Scientist: The surface in question is a helical face, with neighbouring strands and a loop, on a DUF3906 family protein from Bacillota. The binder is a nanobody, numbered sequentially rather than by an antibody scheme.

The target is: MRRIQFACLEQTIHFTMKEDIPHDEAQHYLRLEVEEYKNRMQAKRVKHRVLEEIEQPDGTILLKIKKQYNAYPCGTYLED

The starting nanobody is: QVQLVESGGGSVQPGGSLRLSCVVSGYTDSVALMGWFRQVPGKGLEWVSGISTLTGNTYYADSVKGRFTISQDNAKNTVYLQMNSLKPEDTAMYYCAALSFDLDGGRSEYYWGKGTQVTVSS

Structure prediction before any mutation:
């Protein structure tokens, strides 16, 4: 019997660039990063739900998600 | 940890070609994107090209489309940048970069090589 029955992570991930890159190139690249993050969760069969994806005025992106932790069942935590 | 070692830089005349290599080592299973950035002294870093390690999809900045080709050899943990029809404007220090995702911790990390110089001049 596992000690943990259900677990779910809720995270806000700030996709930023530290380097000086022209705004439209930086935002394009950051969109690619967000897309690849989602693709990787899908490919690894990490259950997840994107709550918010916000492109900020400074060109950075906030991704708010709920996701499966360490293969534990999510129960109802992934809902809402 | 991910470590990156570039090679293949050098000097070439306009219209010439060079092939950059980037050997990746360490915990590569978490690496989602590989790519190349370049920097001219006194200017900001410019993204050049990227490749998804998962899908194999390739991406290019408009300034290099049609002239540069990124590819990967997963058996050798190596990413290549074939640079054709080189222009003086392509002169820069070229950096290999890896974007690593820690899906459990919810963070990402950039890993950078030390760079390889490309010089295009007559």

Colleague: All structures and binding effects here are model predictions, so experiments might show something different.

Scientist: What does T to N at position 53, in the binder's CDR2, do?

Colleague: The starting design has no reliable placement on the target, so T53 has no contacts to describe. Computed binding stays about level. The variant is no more settled, and the start remains the running best.

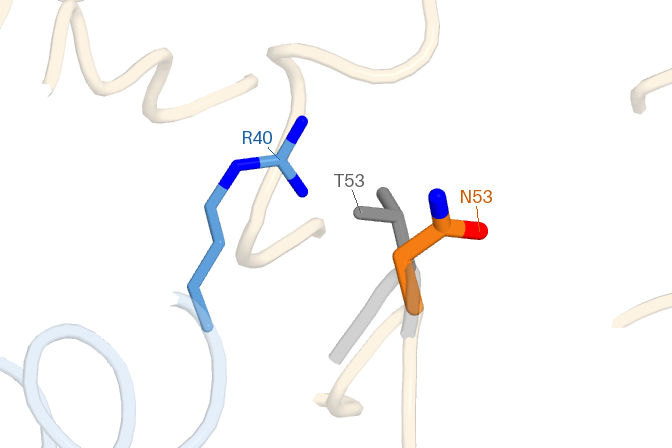
T to N at position 53, with the old side chain gray, the new one orange and target R40 blue. Throughout, dashed lines are the polar contacts of just the one model drawn; the text counts only contacts that most of the models share.

Scientist: And Y to F at position 59, also in CDR2?

Colleague: Y59 has no assignable partner either. Predicted affinity is essentially unchanged. Removing the hydroxyl leaves the placement uncertain, and the mutation is dropped.

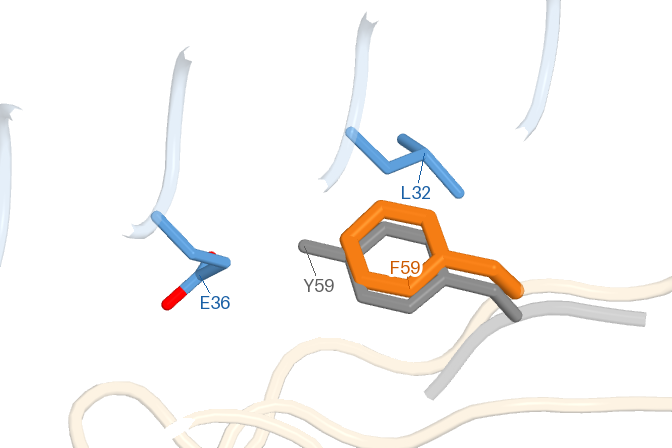
Y to F at position 59, with target L32 and E36.

Scientist: What about two CDR3 mutations, L to A at position 99 and G to R at position 105?

Colleague: Neither old residue has dependable contacts. Computed binding goes up, making this the running best. The binder now has a defined position, with A99 against target E33 and R105 grazing target Q11. A smaller side chain may let the helix approach, or replacing glycine may steady the loop, but neither mutation can be credited alone.

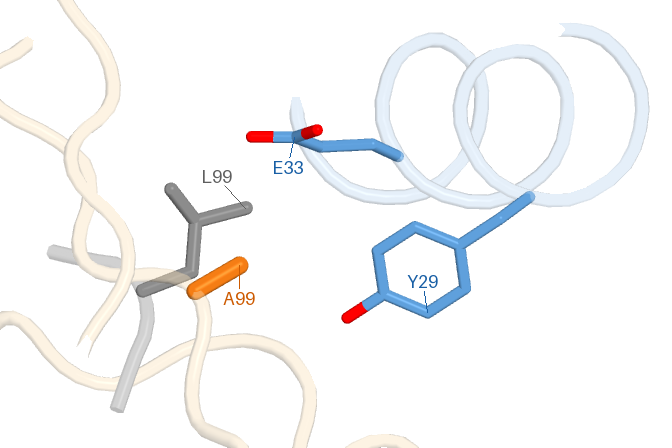
L to A at position 99, with target Y29 and E33.

Scientist: From there, how does D to H at position 29 in CDR1 fare?

Colleague: D29 hydrogen-bonds through its backbone to target R40. Predicted affinity falls. Histidine keeps that bond, but binder S108 loses its contacts with target F15 and E33. Possibly the negative charge near R40 helps position the binder.

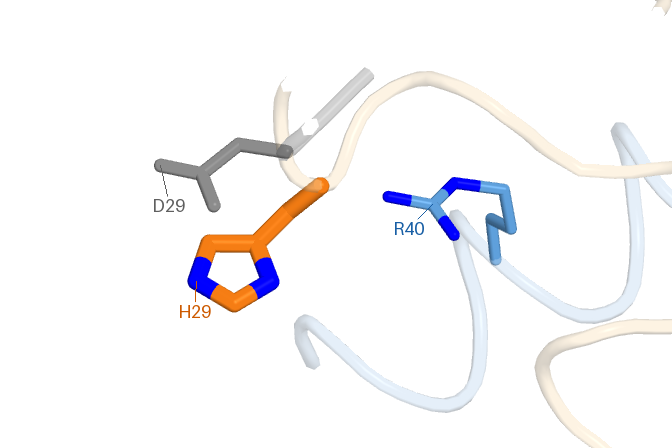
D to H at position 29, with target R40.

Scientist: And L to M at position 103 in CDR3?

Colleague: L103 nestles among target Y37, R40, M41 and K44, with a backbone hydrogen bond to K67. Computed binding goes down. Methionine retains all but the K44 contact, while binder S108 slips off target F15. Branched leucine probably fills this patch better than a flexible, unbranched chain.

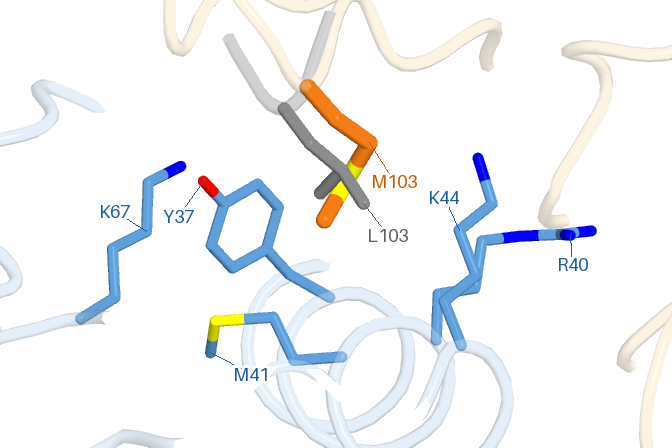
L to M at position 103, with target Y37, R40, M41, K44 and K67.

Scientist: What happens with L to F at position 33 in CDR1?

Colleague: L33 rests on target Y29, L32 and E33. Here predicted affinity falls. The ring trades target E33 for E36, binder A99 and S108 lose contacts, and binder E46 nears the similarly charged target E25. The added bulk may shift the binder along the helix.

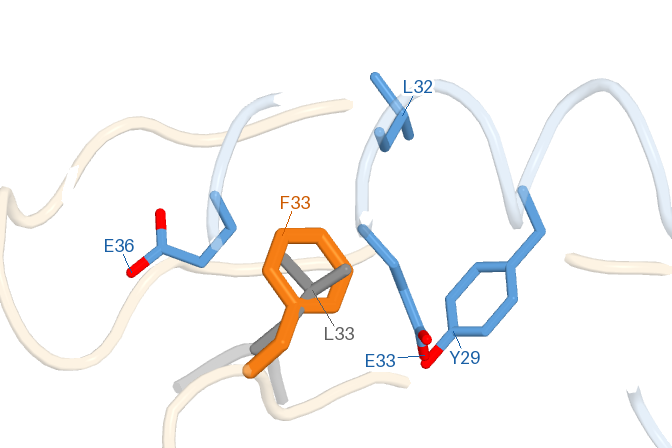
L to F at position 33, with target Y29, L32, E33 and E36.

Scientist: And something smaller, L to V at position 33?

Colleague: This replaces the same leucine on target Y29, L32 and E33. Computed binding goes down too. Valine keeps those partners and adds E36, and binder Y110 gains a hydrogen bond to the backbone of target T16. However, binder W47, L54 and S108 lose packing, and E46 approaches target E25. Leucine's size seems to set a spacing that suits the wider interface.

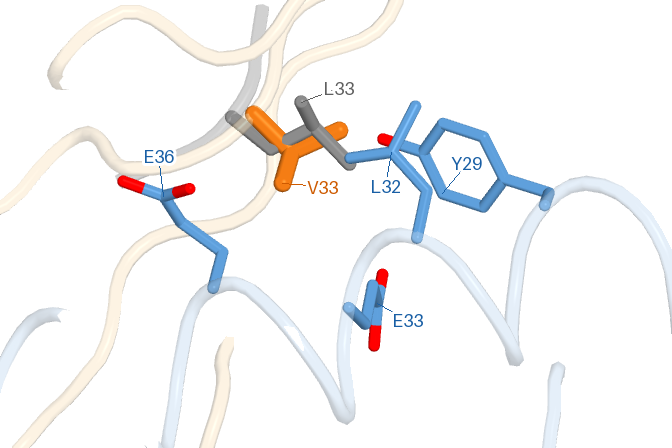
L to V at position 33, with target Y29, L32, E33 and E36.

Scientist: What does S to Y at position 52 in CDR2 do?

Colleague: S52 hydrogen-bonds to target E36. Predicted affinity falls sharply. The binder no longer has a credible placement, which suggests that a large ring cannot fit where serine sits close to the helix.

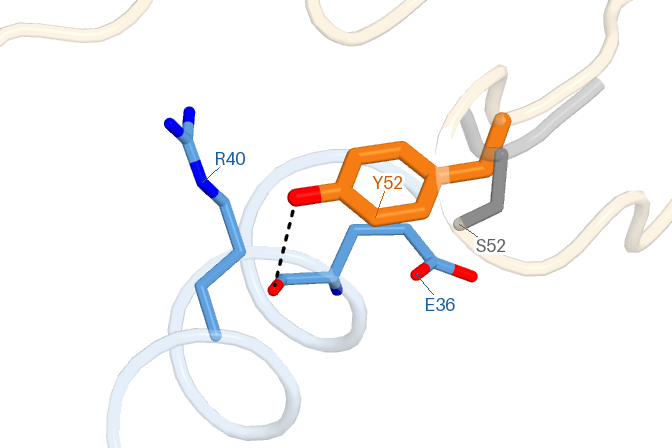
S to Y at position 52, with target E36 and R40.

Scientist: How about Y to E at position 59 with D to S at position 104?

Colleague: Y59 lies against target L32, and the backbone of D104, in CDR3, hydrogen-bonds to target Q11. Computed binding goes down a long way, leaving no trustworthy contacts to inspect. Glutamate may be poorly suited beside target L32 and acidic E36, though the serine could contribute too.

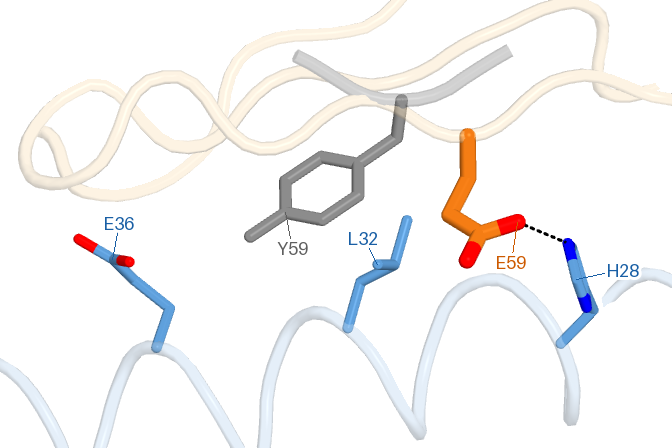
Y to E at position 59, with target H28, L32 and E36.

Scientist: And S to Y at position 52 with R to Q at position 107?

Colleague: S52 has its bond to target E36, while R107 in CDR3 only brushes target I13 and Y37. Predicted affinity falls steeply, and the placement is again unresolved. Tyrosine does this by itself, so it is the likely cause, and glutamine offers no rescue.

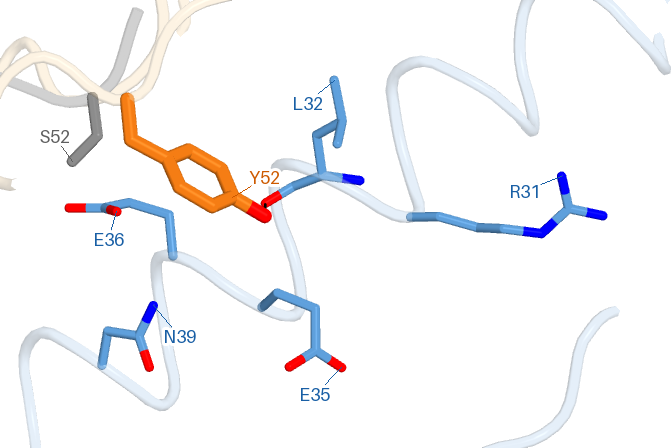
S to Y at position 52, with target R31, L32, E35, E36 and N39.

Scientist: What of R to G at position 105 with S to R at position 108, both in CDR3?

Colleague: R105 skims target Q11, and S108 touches target F15 and hydrogen-bonds to E33. Computed binding holds about steady, so the running best stands. G105 still skims Q11. R108 keeps F15, forms a salt bridge with E33 and bonds to the backbone of target H14 and T16. Binder L45 gains a backbone bond with target D20, but E46 nears target E25. That repulsion, the cost of burying charge or a looser loop may cancel the gains.

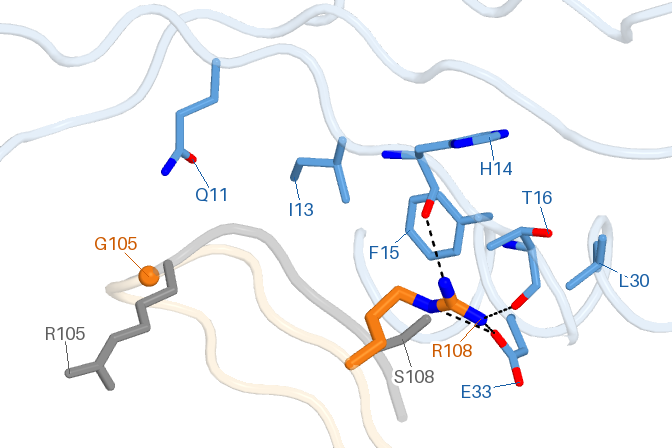
S to R at position 108 and R to G at position 105, with target Q11, H14, F15, T16 and E33.

Scientist: And S to V at position 108 alone?

Colleague: Serine again starts against target F15, bonded to E33. Predicted affinity rises greatly, and this becomes the running best. Valine keeps F15 without the hydrogen bond, while binder Y110 gains a bond to the backbone of target T16. Binder L33, W47 and A99 each give up a contact. A nonpolar neighbour for the F15 ring apparently outweighs those losses, perhaps because it sheds water more cheaply than a hydroxyl.

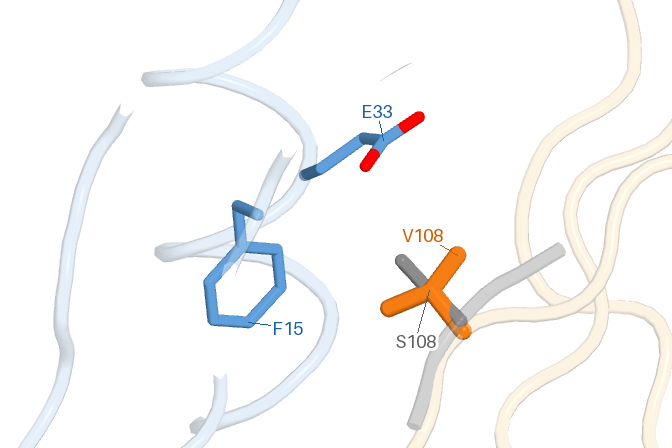
S to V at position 108, with target F15 and E33.

Scientist: What about V to T at position 31 in CDR1 with R to Y at position 107?

Colleague: The backbone of V31 bonds to target R40, and R107 lightly touches target I13 and Y37. Computed binding goes down. Both replacements preserve those interactions, and binder L33 regains target L32, so the contacts do not explain the decline.

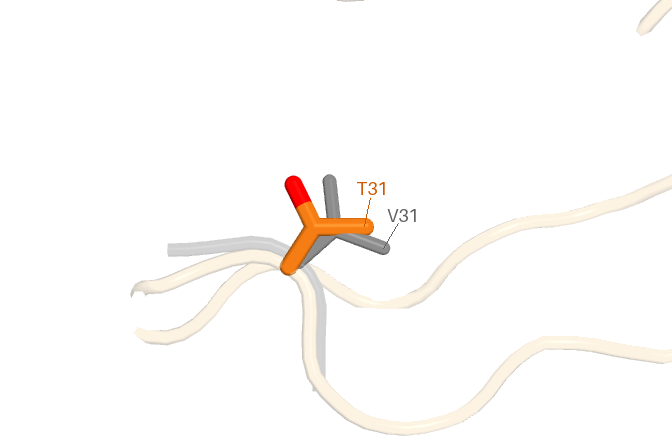
V to T at position 31, with no target residue near enough to draw.

Scientist: How does Y to R at position 110 in CDR3 fare?

Colleague: Y110 lies across target T16, M17 and E33, hydrogen-bonding to E33 and the T16 backbone. Predicted affinity rises, giving a new running best. Arginine keeps the T16 bond and M17 contact and forms a salt bridge with E33. Binder L33 regains target L32, while binder L45 exchanges target I21 for E19 and a backbone bond with D20. A long, positive side chain plausibly suits this acidic region.

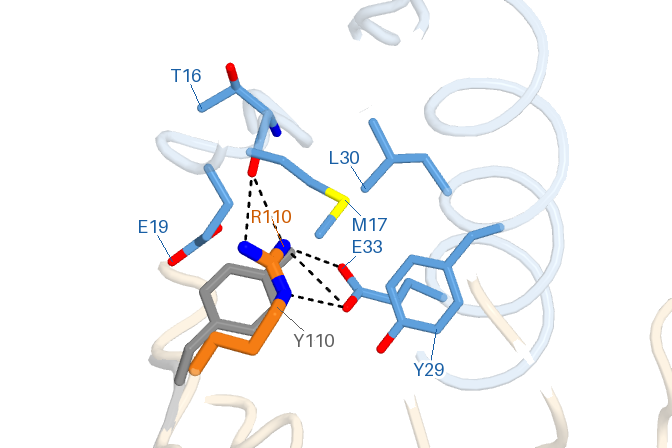
Y to R at position 110, with target T16, M17, E19 and E33.

Scientist: And Y to N at position 59 with F to D at position 101?

Colleague: Y59 now touches target L32 and hydrogen-bonds to E36. F101, in CDR3, spans target E33, E36, Y37 and R40. Computed binding goes down. N59 loses the hydrogen bond, and D101 keeps only Y37 and R40. New salt bridges, from D101 to R40 and from binder R110 to target E19, seem not to repay the loss of the rings, though the two mutations' shares are unknown.

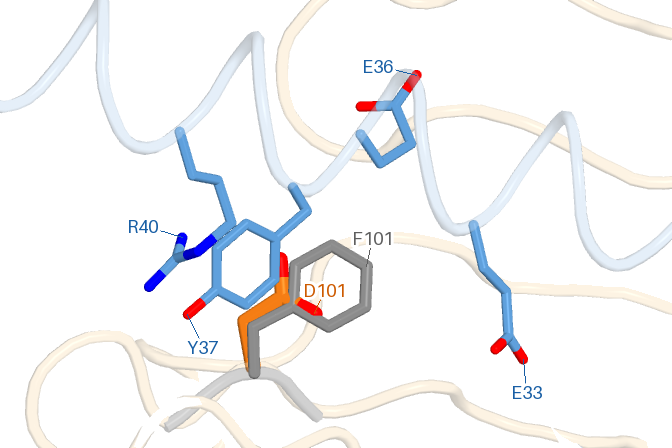
F to D at position 101, with target E33, E36, Y37 and R40.

Scientist: What about D to V at position 29 with F to W at position 101?

Colleague: D29 has its backbone bond to target R40, and F101 covers that same stretch of helix. With this pair, predicted affinity falls. Tryptophan keeps phenylalanine's partners, whereas V29 makes no lasting contact. The lost bond or charge may matter, but so might the larger ring.

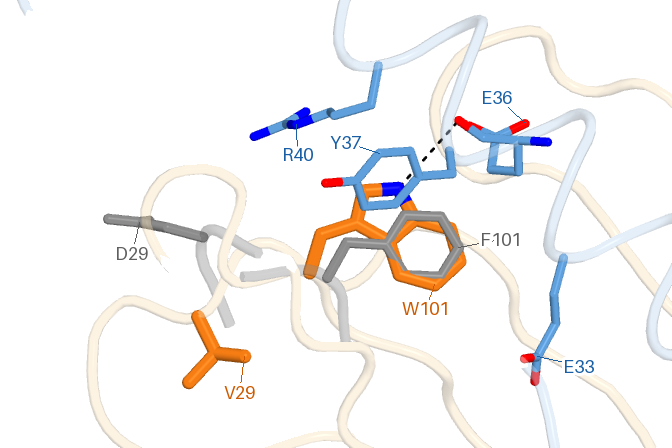
F to W at position 101 and D to V at position 29, with target E33, E36, Y37 and R40.

Scientist: What does V to A at position 108 do?

Colleague: V108 sits against target F15 and Y37. Computed binding hardly moves, and valine stays. Alanine touches only F15, but binder F101 also reaches that ring, and R110 adds contact with target Y29 and a salt bridge to E19. Either small nonpolar residue appears to serve, with neighbours making up the difference.

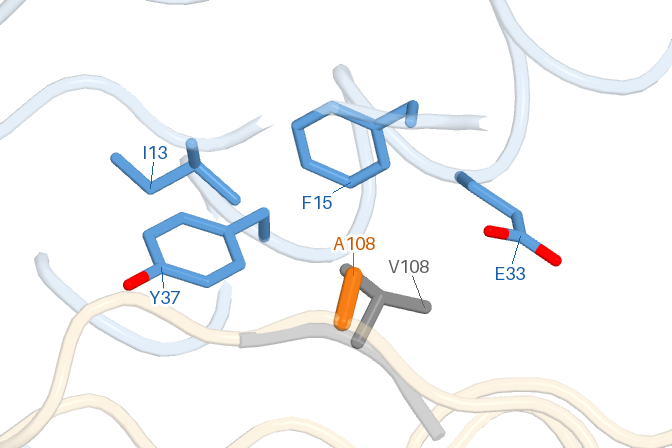
V to A at position 108, with target I13, F15, E33 and Y37.

Scientist: And L to Y at position 33 with L to I at position 103?

Colleague: L33 now meets target Y29, L32, E33 and E36, and L103 occupies its patch from target Y37 to K44. Predicted affinity falls. Y33 loses both glutamates and I103 loses K44, although binder L45 regains target I21. Both shapes may fit less well than leucine, as the earlier single mutations at these positions suggest.

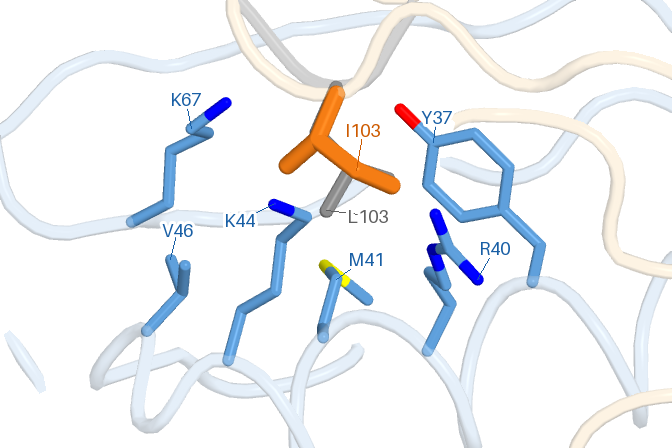
L to I at position 103, with target Y37, R40, M41, K44, V46 and K67.

Scientist: Which design is best overall?

Colleague: The one carrying L to A at position 99, G to R at position 105, S to V at position 108 and Y to R at position 110. Its predicted affinity is far above the start's, and its interface is modelled with confidence.

Its sequence is: QVQLVESGGGSVQPGGSLRLSCVVSGYTDSVALMGWFRQVPGKGLEWVSGISTLTGNTYYADSVKGRFTISQDNAKNTVYLQMNSLKPEDTAMYYCAAASFDLDRGRVERYWGKGTQVTVSS

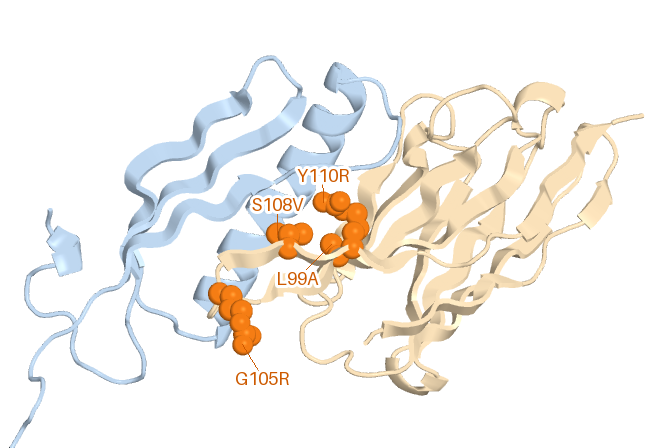
The final complex, with the target pale blue, the binder pale orange and side chains that differ from the start as orange spheres.

Scientist: So what does this target want from a binder?

Colleague: The predictions favor closely fitted nonpolar side chains along the helix: leucines at binder positions 33 and 103 and phenylalanine at 101. A99 and R105 are supported as a pair. They also favor a small nonpolar residue at 108 against target F15, arginine at 110 for target E33, and S52 and Y59 hydrogen-bonding to target E36. The binder's framework residues F37, L45, W47 and W112 cover the target loop and the start of the helix, though no variant probes them.

The predictions argue against bulk at 52, reshaping either leucine and replacing D29. Less certainly, since the evidence comes from paired mutations, they disfavor acids at 59 or 101. On this surface, extra polar contacts alone do not ensure higher computed binding, and the fit of each side chain seems to matter more.